The binder covers a mostly helical surface of an archaeal NFYB/HAP3 family transcription factor subunit, where nonpolar side chains, chiefly leucines, lie among acidic and basic ones.

Target sequence: MAEIPIAAADRIIRNVTGLRVGVDAAAALVEVLEKKGSQLSIEAGKLSKHARRKTVKADDIKLAAERLGM

The binder is an antibody Fv with a heavy chain (HC) and a light chain (LC).

Starting sequences: VH: QVQLVQSGAEVKKTGSSVKVSCKASGYNFDYTFLHWVRQAPGQALEWMGHFIIIYDVTKYNDKFKGRVTLTVDRSMSTAYMELSSLRSEDTAMYYCKTTIKGGAYWGQGTMVTVSS VL: DIVMTQSPDSLAVSLGERATINCKSSQSLLDINGVINHLTWYQQKPGQPPKLLIYWGSRRASGVPDRFSGSGSGTDFTLTISSLQAEDVAVYYCQNDSLLSETFGQGTKVEIK

The two are predicted to dock like this:
């Protein structure tokens, strides 16, 4: 089961493009977003732990994104 | 474009200290690591430590036994490496480097020569 | 700390022939989700700072010729130059680019035979 709702991905595509959105397009976007989100979250968790914290903060996500080229 | 510009060559006596600067431009300094790496003549690259700018956190290579101090001036986008109690074996080229967006960028190097 | 060991220490290869450099780490450099190997390859020519060749074990940096490739995963990595050119004479370093350690291998000098 995907963590990101397909409907949310549908709205993102529709709002940006103004086009009709196929179910397969929205599902494909969810897959891409979740894969990138997992990569970011793993890196951010390492950064939080490196800073001796048990909570992932916004700066961890931002720093992870920069390190991973996102 | 990403650019790291280091201060000029230094000649120092044993027992003294050296402070090398590294001025960054062309990217968001705050959301990066700033690393210091040295290379003695004819020798391998040796990691000295890093500074995680937004965290204000450092990690040092224990080999230097507390002789290295890394600092930054965020307003000037400049990092500093200070090596104290210099020895002749500290004669080396000192580099700053950063890693951003899947790339690695190095300063031009600062030659530090230590003599008695 | 993670120890990085390269082999060979030096290598002489004829122009147009394949050069192969190995790098081993004392601990796995692969992310927990099995996607990214935190292994970087650098090329360094005399009098110059190192130049990034390969990141994440296998991704070529921008502007790096196709003859350079990285392979391997976990603890065992290989840099291959498929057809050595005169301009490829340099020292090559692998580096652990993880938060746990940021150590370099001892370097491999590549020369024309």
């Amino acid at each position: 089961m995907a963590e990101i709702p397909i409907a949310a991905a549908d709205r993102i595509i529709r709002n940006v493009t103004g086009l009709r959105v196929g179910v397969d397009a929205a599902a494909a976007l969810v897959e891409v977003l979740e894969k990138k989100g997992s990569q970011l979250s793993i890196e951010a968790g390492k950064l939080s732990k490196h800073a001796r914290r048990k909570t992932v903060k916004a700066d961890d996500i931002k720093l992870a994104a920069e390190r991973l080229g996102m | 474009q990403v650019q790291l510009v280091q201060s000029g060559a230094e000649v120092k006596k044993t027992g003294s200290s050296v402070k090398v600067s590294c001025k960054a431009s062309g990217y968001n300094f705050d959301y990066t690591f700033l690393h210091w790496v040295r290379q003695a003549p004819g020798q391998a690259l040796e990691w000295m430590g890093h500074f995680i700018i937004i965290y204000d956190v450092t990690k040092y290579n224990d080999k230097f036994k507390g002789r290295v101090t890394l600092t930054v001036d965020r307003s000037m986008s400049t990092a500093y490496m200070e090596l104290s109690s210099l020895r002749s074996e500290d004669t080396a080229m000192y580099y700053c480097k950063t890693t951003i967006k899947g790339g690695a960028y190095w300063g031009q190097g600062t030659m530090v020569t230590v003599s008695s | 700390d993670i120890v990085m060991t390269q082999s060979p220490d030096s290598l002489a290869v004829s122009l147009g022939e394949r050069a192969t450099i190995n790098c081993k780490s004392s601990q796995s450099l692969l992310d927990i989700n099995g996607v990214i190997n935190h292994l970087t390859w650098y090329q360094q020519k005399p009098g110059q700072p190192p130049k990034l060749l390969i990141y994440w074990g296998s991704r070529r940096a921008s502007g790096v010729p196709d003859r350079f490739s990285g392979s391997g995963s976990g603890t065992d990595f290989t840099l291959t130059i498929s057809s050595l050119q005169a301009e490829d004479v340099a020292v090559y370093y692998c580096q652990n680019d993880s938060l746990l350690s940021e150590t370099f291998g001892q370097g491999t000098k590549v020369e024309i035979k």

Numbering is sequential along each chain. Binder residues carry the prefix HC or LC, and unprefixed residues belong to the target. Every complex described here is computed, and every effect on binding is estimated from the modelled interface rather than measured. Each mutant is made from, and compared with, the best design so far, called the incumbent.

## Mutant 1: LC W56I

Isoleucine replaces LC Trp56, which rests against Leu68. Predicted affinity for the target is maintained, and the starting design remains the incumbent. The isoleucine scarcely reaches Leu68, but LC Ile36 now meets that residue and LC His38 hydrogen-bonds to Glu43, perhaps compensating for the missing ring.

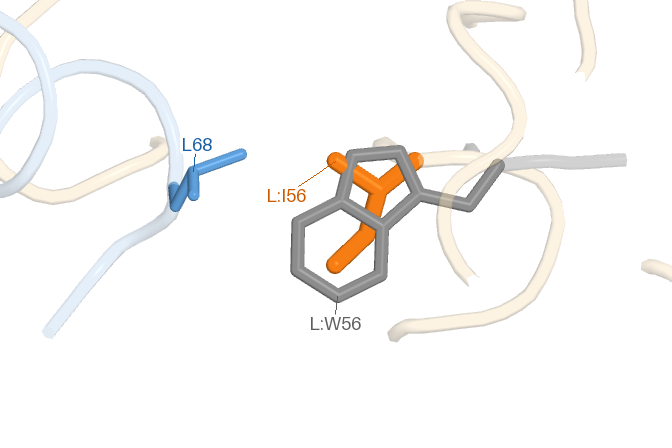
LC W56I beside Leu68, with the old side chain gray, the new one orange and the target's residues blue. Dashes in these pictures mark polar contacts in a single prediction; the discussion ignores those that don't recur across predictions.

## Mutant 2: HC Y31I

HC Tyr31, which hydrogen-bonds to Asp59 and lies against Asp59, Lys62 and Leu63, becomes isoleucine. The mutant probably binds less strongly, according to the prediction, and is dropped. No reliable pose emerges, so the loss of the ring and its hydroxyl is only a plausible explanation.

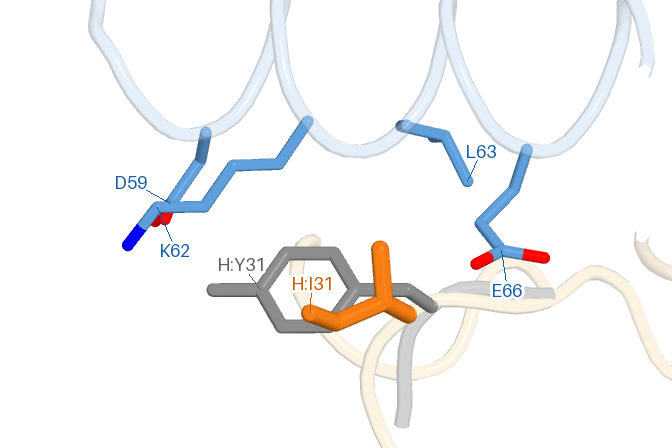
HC Y31I with Asp59, Lys62, Leu63 and Glu66.

## Mutant 3: LC G34L

Leucine replaces LC Gly34, a CDR-L1 residue with no persistent target contact. The mutant is expected to bind more avidly than the incumbent and takes its place. The leucine settles against Gln39 and Leu68, while LC Asn33 gains packing with Gln39 and HC Tyr55 with Asp60. The new side chain probably buries surface that glycine cannot reach.

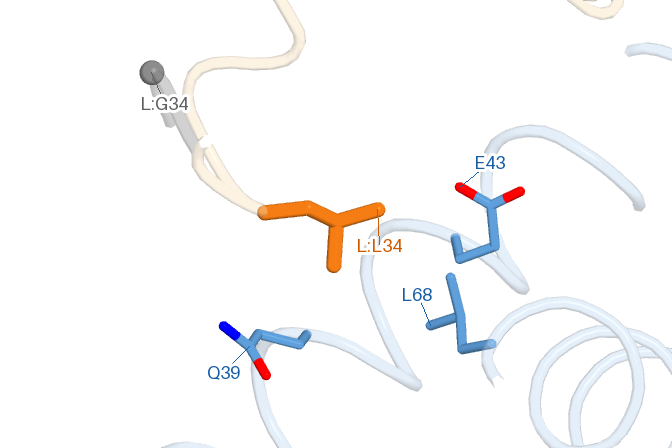
LC G34L with Gln39, Glu43 and Leu68, the old binder superposed on the new pose.

## Mutant 4: HC Y55I and LC N33L

Isoleucine replaces HC Tyr55, which contacts Leu47, Ala51, Asp60 and Leu63 and hydrogen-bonds to Asp60. Leucine replaces LC Asn33, which touches Gln39 and Ile42 and shares a backbone hydrogen bond with Gln39. The computed consequence is that binding worsens, and neither edit is kept.

HC Ile55 retains only Leu63, and LC Leu33 only Ile42. Neighbouring residues gain contacts with Ala51, His50 and Ile42, apparently too little to offset the lost packing and hydrogen bonds. Either edit could be responsible.

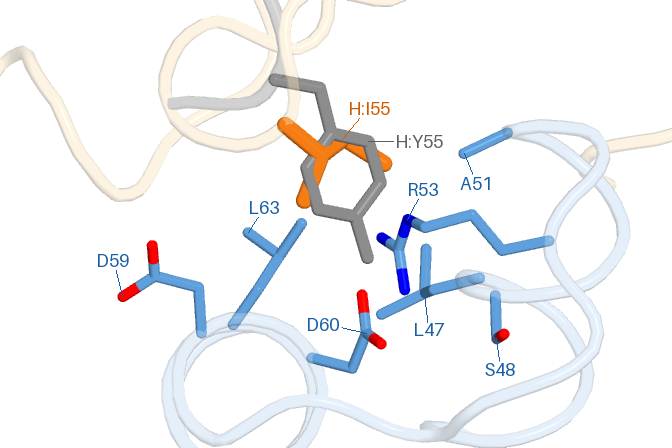
HC Y55I with Leu47, Ala51, Asp60, Leu63 and their neighbours.

## Mutant 5: HC Y31K and HC I54G

HC Tyr31, which in this incumbent also touches Glu66, becomes lysine, and HC Ile54, lying against Asp59, becomes glycine. Modelled affinity appears far lower than the incumbent's, and the pair is discarded. The pose is too uncertain to interpret, though both edits remove side chains that meet Asp59.

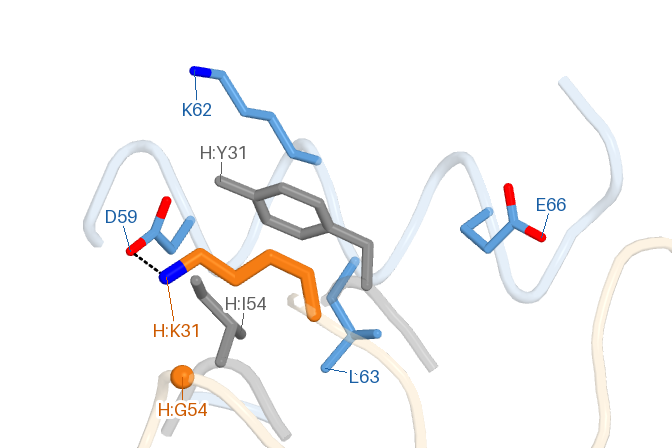
HC Y31K and HC I54G with Asp59, Lys62, Leu63 and Glu66.

## Mutant 6: LC D31Q

Glutamine replaces LC Asp31, which forms a salt bridge with Lys46 while lying near the like charge of Glu43. The prediction classes the edit as affinity-lowering, and the aspartate stays. Glutamine only grazes Ile42 and Lys46; LC Asn33 also loses its packing with Gln39, and LC Leu34 with Leu68. The salt bridge seems to outweigh any repulsion and may help position the loop.

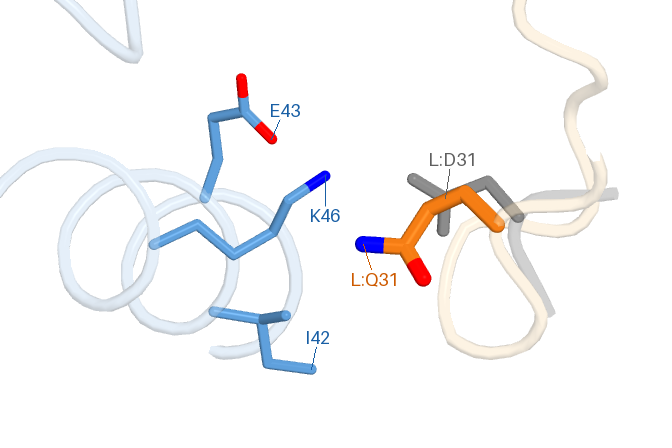
LC D31Q with Ile42, Glu43 and Lys46.

## Mutant 7: HC K59T

HC Lys59, in marginal contact with His50, becomes threonine. Predicted affinity is essentially unchanged, and the incumbent stands. Threonine forms a hydrogen bond to His50, which may do little more than replace bonds that both groups make with water.

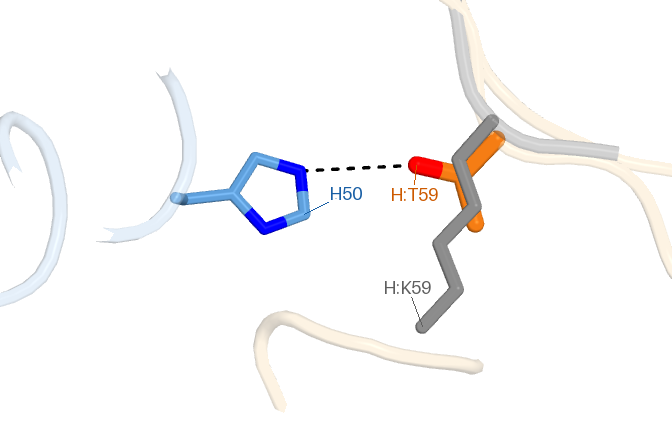
HC K59T beside His50.

## Mutant 8: HC Y31D and HC K101E

Aspartate replaces HC Tyr31 over Asp59, Lys62, Leu63 and Glu66. Glutamate replaces HC Lys101, which touches Gly69 and hydrogen-bonds to Glu66, backbone to backbone. This mutant is predicted to bind far less strongly and is rejected. It has no dependable pose. New carboxylates near Asp59 and Glu66 could add repulsion to the loss of the ring, but the two edits cannot be separated.

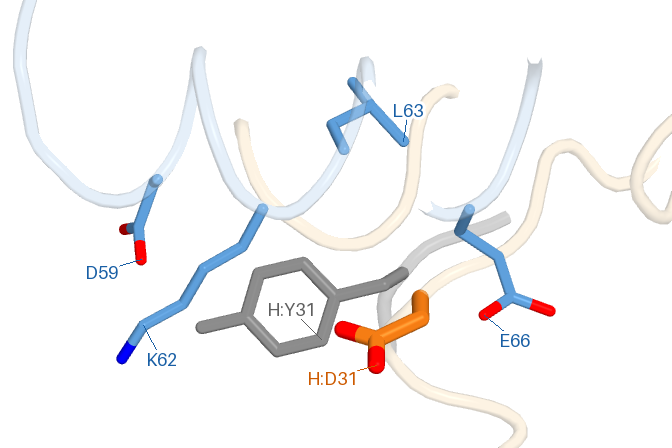
HC Y31D with Asp59, Lys62, Leu63 and Glu66, the mutant superposed on the earlier design's pose.

## Mutant 9: HC L34M and HC G102L

HC Leu34, without lasting target contact, becomes methionine, and HC Gly102, just brushing Arg67, becomes leucine. In the model, the mutant is likely to bind more avidly than the incumbent, and both edits are carried forward.

HC Leu102 reaches from CDR-H3 onto Leu68 and Gly69, whereas the methionine stays off the interface. Among other shifts, LC Leu34 gains Ile42, HC Phe33 loses Leu47 and HC Lys101 gives up Gly69. Covering Leu68 is the likelier source of the gain, although an indirect effect of the methionine remains possible.

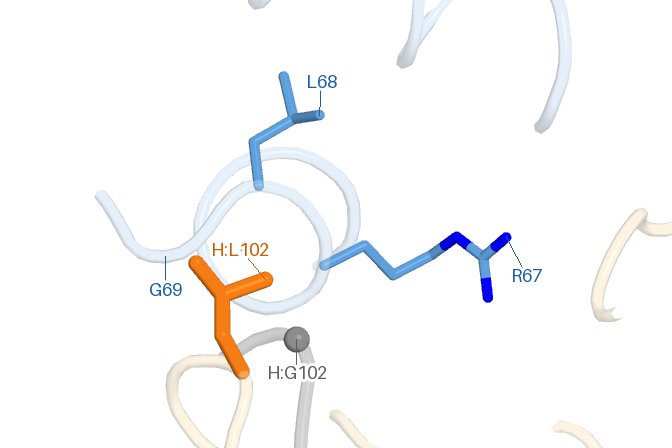
HC G102L with Arg67, Leu68 and Gly69.

## Mutant 10: HC K101N

Asparagine replaces HC Lys101, whose remaining contact is a backbone hydrogen bond to Glu66. The computed result is that binding holds, and the incumbent is retained. Asparagine makes the same bond, suggesting that it does not depend on the lysine's length or charge.

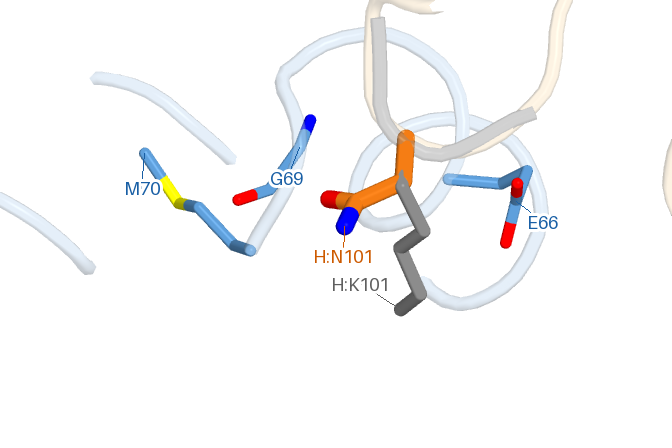
HC K101N with Glu66, Gly69 and Met70.

## Mutant 11: HC V57L and HC I100V

HC Val57, which skims His50, becomes leucine, and HC Ile100, which skims Glu66, becomes valine. Predicted affinity appears higher, and this mutant becomes the incumbent. HC Leu57 rests against Ala51, while HC Val100 remains peripheral. The longer leucine plausibly suits a spot where the target offers only a methyl group, but neither edit is tested alone.

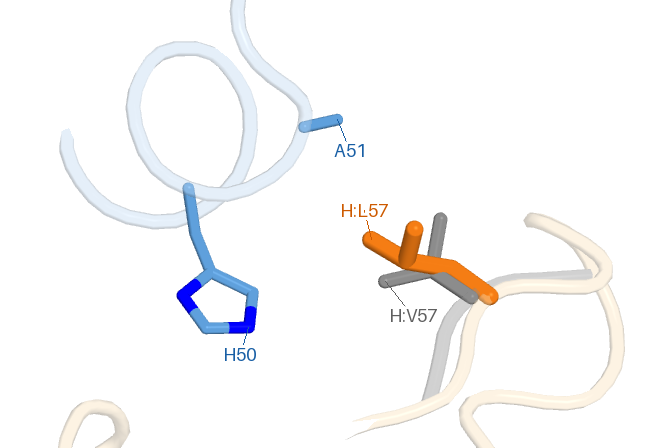
HC V57L with His50 and Ala51.

## Mutant 12: HC K101N

The new incumbent receives the same asparagine in place of HC Lys101, still linked to Glu66 by a backbone hydrogen bond. The edit is again computed to be affinity-preserving and is not adopted. The bond persists, consistent with a minor role for this side chain.

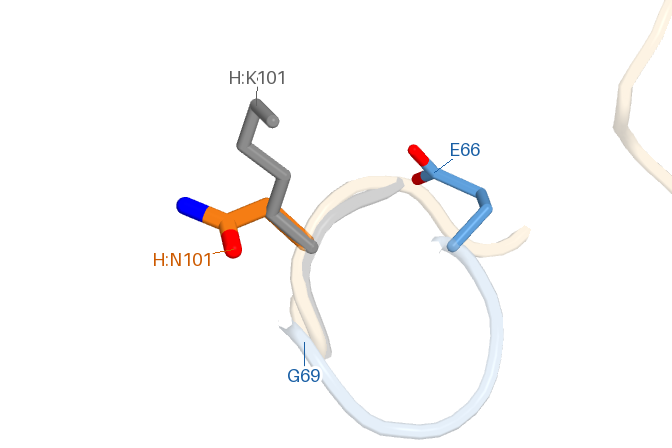
HC K101N with Glu66 and Gly69.

## Mutant 13: HC Y31F and LC D97R

Phenylalanine replaces HC Tyr31, the hydrogen-bond partner of Asp59, and arginine replaces LC Asp97, at the fringe of Arg67. Predicted affinity worsens, and both edits are dropped.

The ring still covers Asp59, Lys62 and Leu63, but the hydrogen bond is gone. LC Arg97 finds no stable partner, and LC Leu34 trades Ile42 for Leu68. The cost could come from the missing hydroxyl, from positive charge near Arg67, or from both.

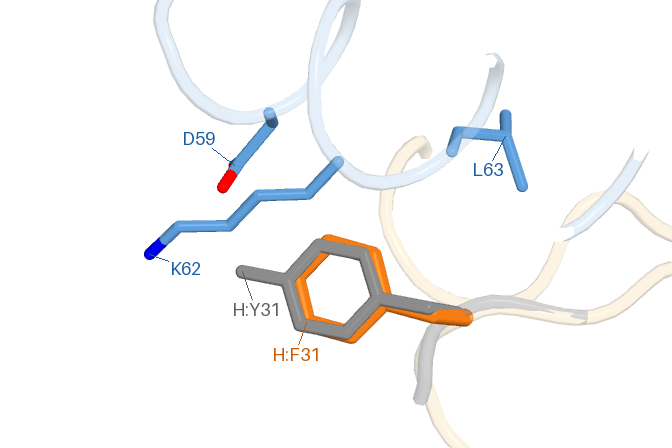
HC Y31F with Asp59, Lys62 and Leu63.

## Mutant 14: HC K101N and LC L100F

HC Lys101, with its backbone bond to Glu66, becomes asparagine, and LC Leu100, lacking any regular target contact, becomes phenylalanine. The mutant is predicted to bind about as strongly, so the incumbent stays.

The bond to Glu66 survives, and the phenylalanine meets Lys46, Leu47, His50 and Arg67. HC Phe33 regains Leu47, but LC Leu99 loses His50. The ring may partly take over surface that was already covered.

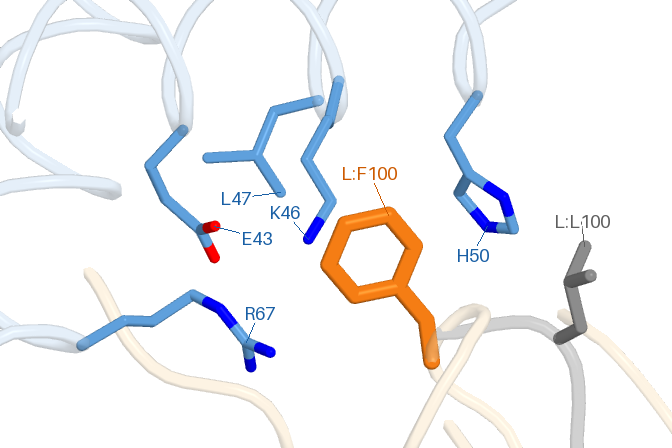
LC L100F with Lys46, Leu47, His50 and Arg67, the old binder superposed on the new pose.

## Mutant 15: HC Y31E and HC L57I

Glutamate replaces HC Tyr31 over Asp59, Lys62 and Leu63, and isoleucine replaces HC Leu57 against Ala51. The mutant is expected to bind far less avidly than the incumbent and is set aside.

HC Glu31 loses Asp59 and only brushes Lys62, Leu63 and Glu66. HC Ile57 keeps Ala51, and LC Leu99 gains Arg67. Suspicion therefore falls mainly on the glutamate, which exchanges a broad ring for a negative charge near two target acids.

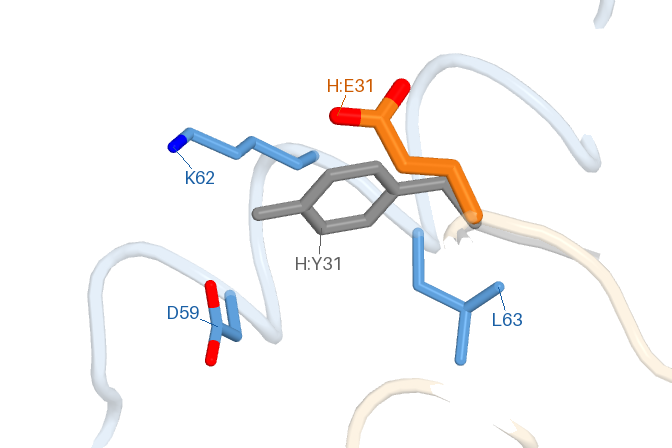
HC Y31E with Asp59, Lys62 and Leu63.

## Mutant 16: HC I54L and LC L99A

HC Ile54, against Asp59, becomes leucine, and LC Leu99, against Leu47 and His50, becomes alanine. The modelled consequence is that binding worsens greatly, and neither edit is kept.

HC Leu54 still touches Asp59, but the alanine falls short of the target. LC Leu100 picks up His50 and LC Leu34 picks up Leu68, while HC Tyr31 loses both Asp59 and Leu63. A gap over Leu47 may unsettle the wider interface, though the altered branching of HC Leu54 could also disturb the tyrosine.

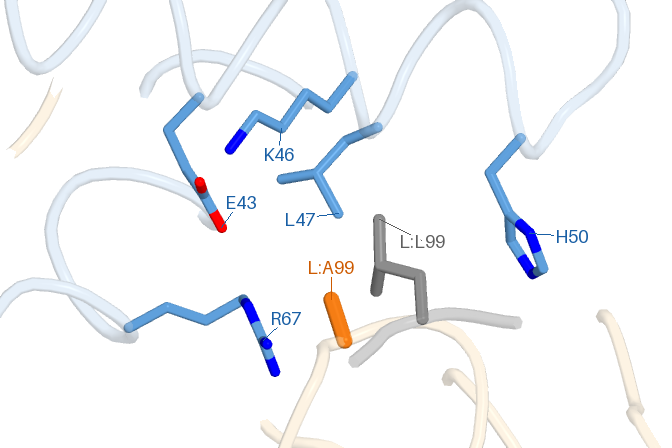
LC L99A with Leu47, His50 and their neighbours.

## Mutant 17: LC H38Q

Glutamine replaces LC His38, which lies just within reach of Lys46. Computed affinity seems about the same, and the incumbent remains. The glutamine's contact with Lys46 is equally faint, so there is probably little to gain or lose in the exchange.

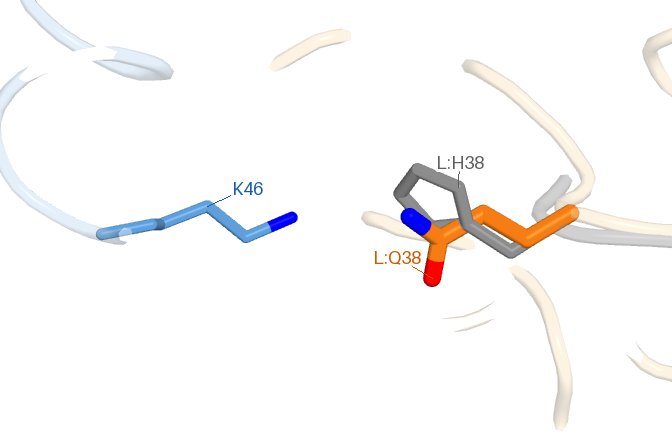
LC H38Q beside Lys46.

## What the target asks of a binder

The best design overall is mutant 11, which carries LC G34L together with HC L34M, V57L, I100V and G102L. It is predicted to bind far better than the starting design, with moderate confidence in the modelled interface.

Final sequences: VH: QVQLVQSGAEVKKTGSSVKVSCKASGYNFDYTFMHWVRQAPGQALEWMGHFIIIYDLTKYNDKFKGRVTLTVDRSMSTAYMELSSLRSEDTAMYYCKTTVKLGAYWGQGTMVTVSS VL: DIVMTQSPDSLAVSLGERATINCKSSQSLLDINLVINHLTWYQQKPGQPPKLLIYWGSRRASGVPDRFSGSGSGTDFTLTISSLQAEDVAVYYCQNDSLLSETFGQGTKVEIK

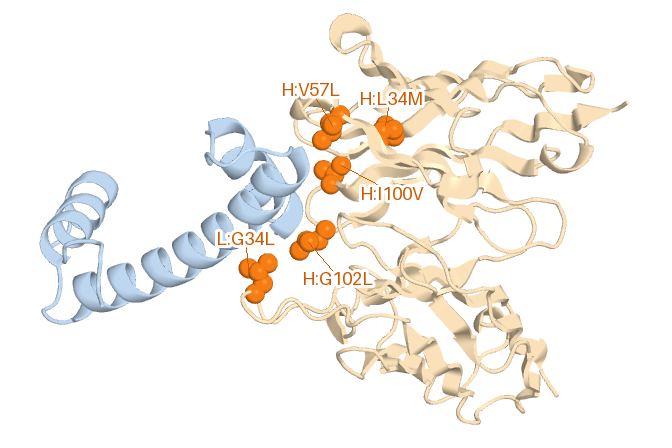
The final complex, with the target pale blue, the binder pale orange and the side chains that differ from the start as orange spheres.

The predictions favor tyrosines at HC 31 and HC 55, whose rings meet Leu63 and whose hydroxyls can bond to Asp59 and Asp60, respectively. They also favor aspartate at LC 31, opposite Lys46, and leucine at LC 99, over Leu47 and His50. Support for HC 55 and LC 99 comes from paired edits only.

Around these positions, the models prefer leucine where a small residue leaves target surface uncovered. The clearest case is LC 34, beside Gln39 and Ile42; paired edits suggest the same for HC 102 on Leu68 and Gly69, and for HC 57 on Ala51. HC 59, HC 101, LC 38, LC 56 and LC 100 tolerate the replacements tried without predicted benefit, even when contacts are added.

The predictions argue against neutralizing LC Asp31, shrinking the side chains over Leu47, or replacing HC Tyr31. Every mutant lacking that tyrosine is computed to bind less well, and those with a charge in its place, each bearing a second edit, far less well.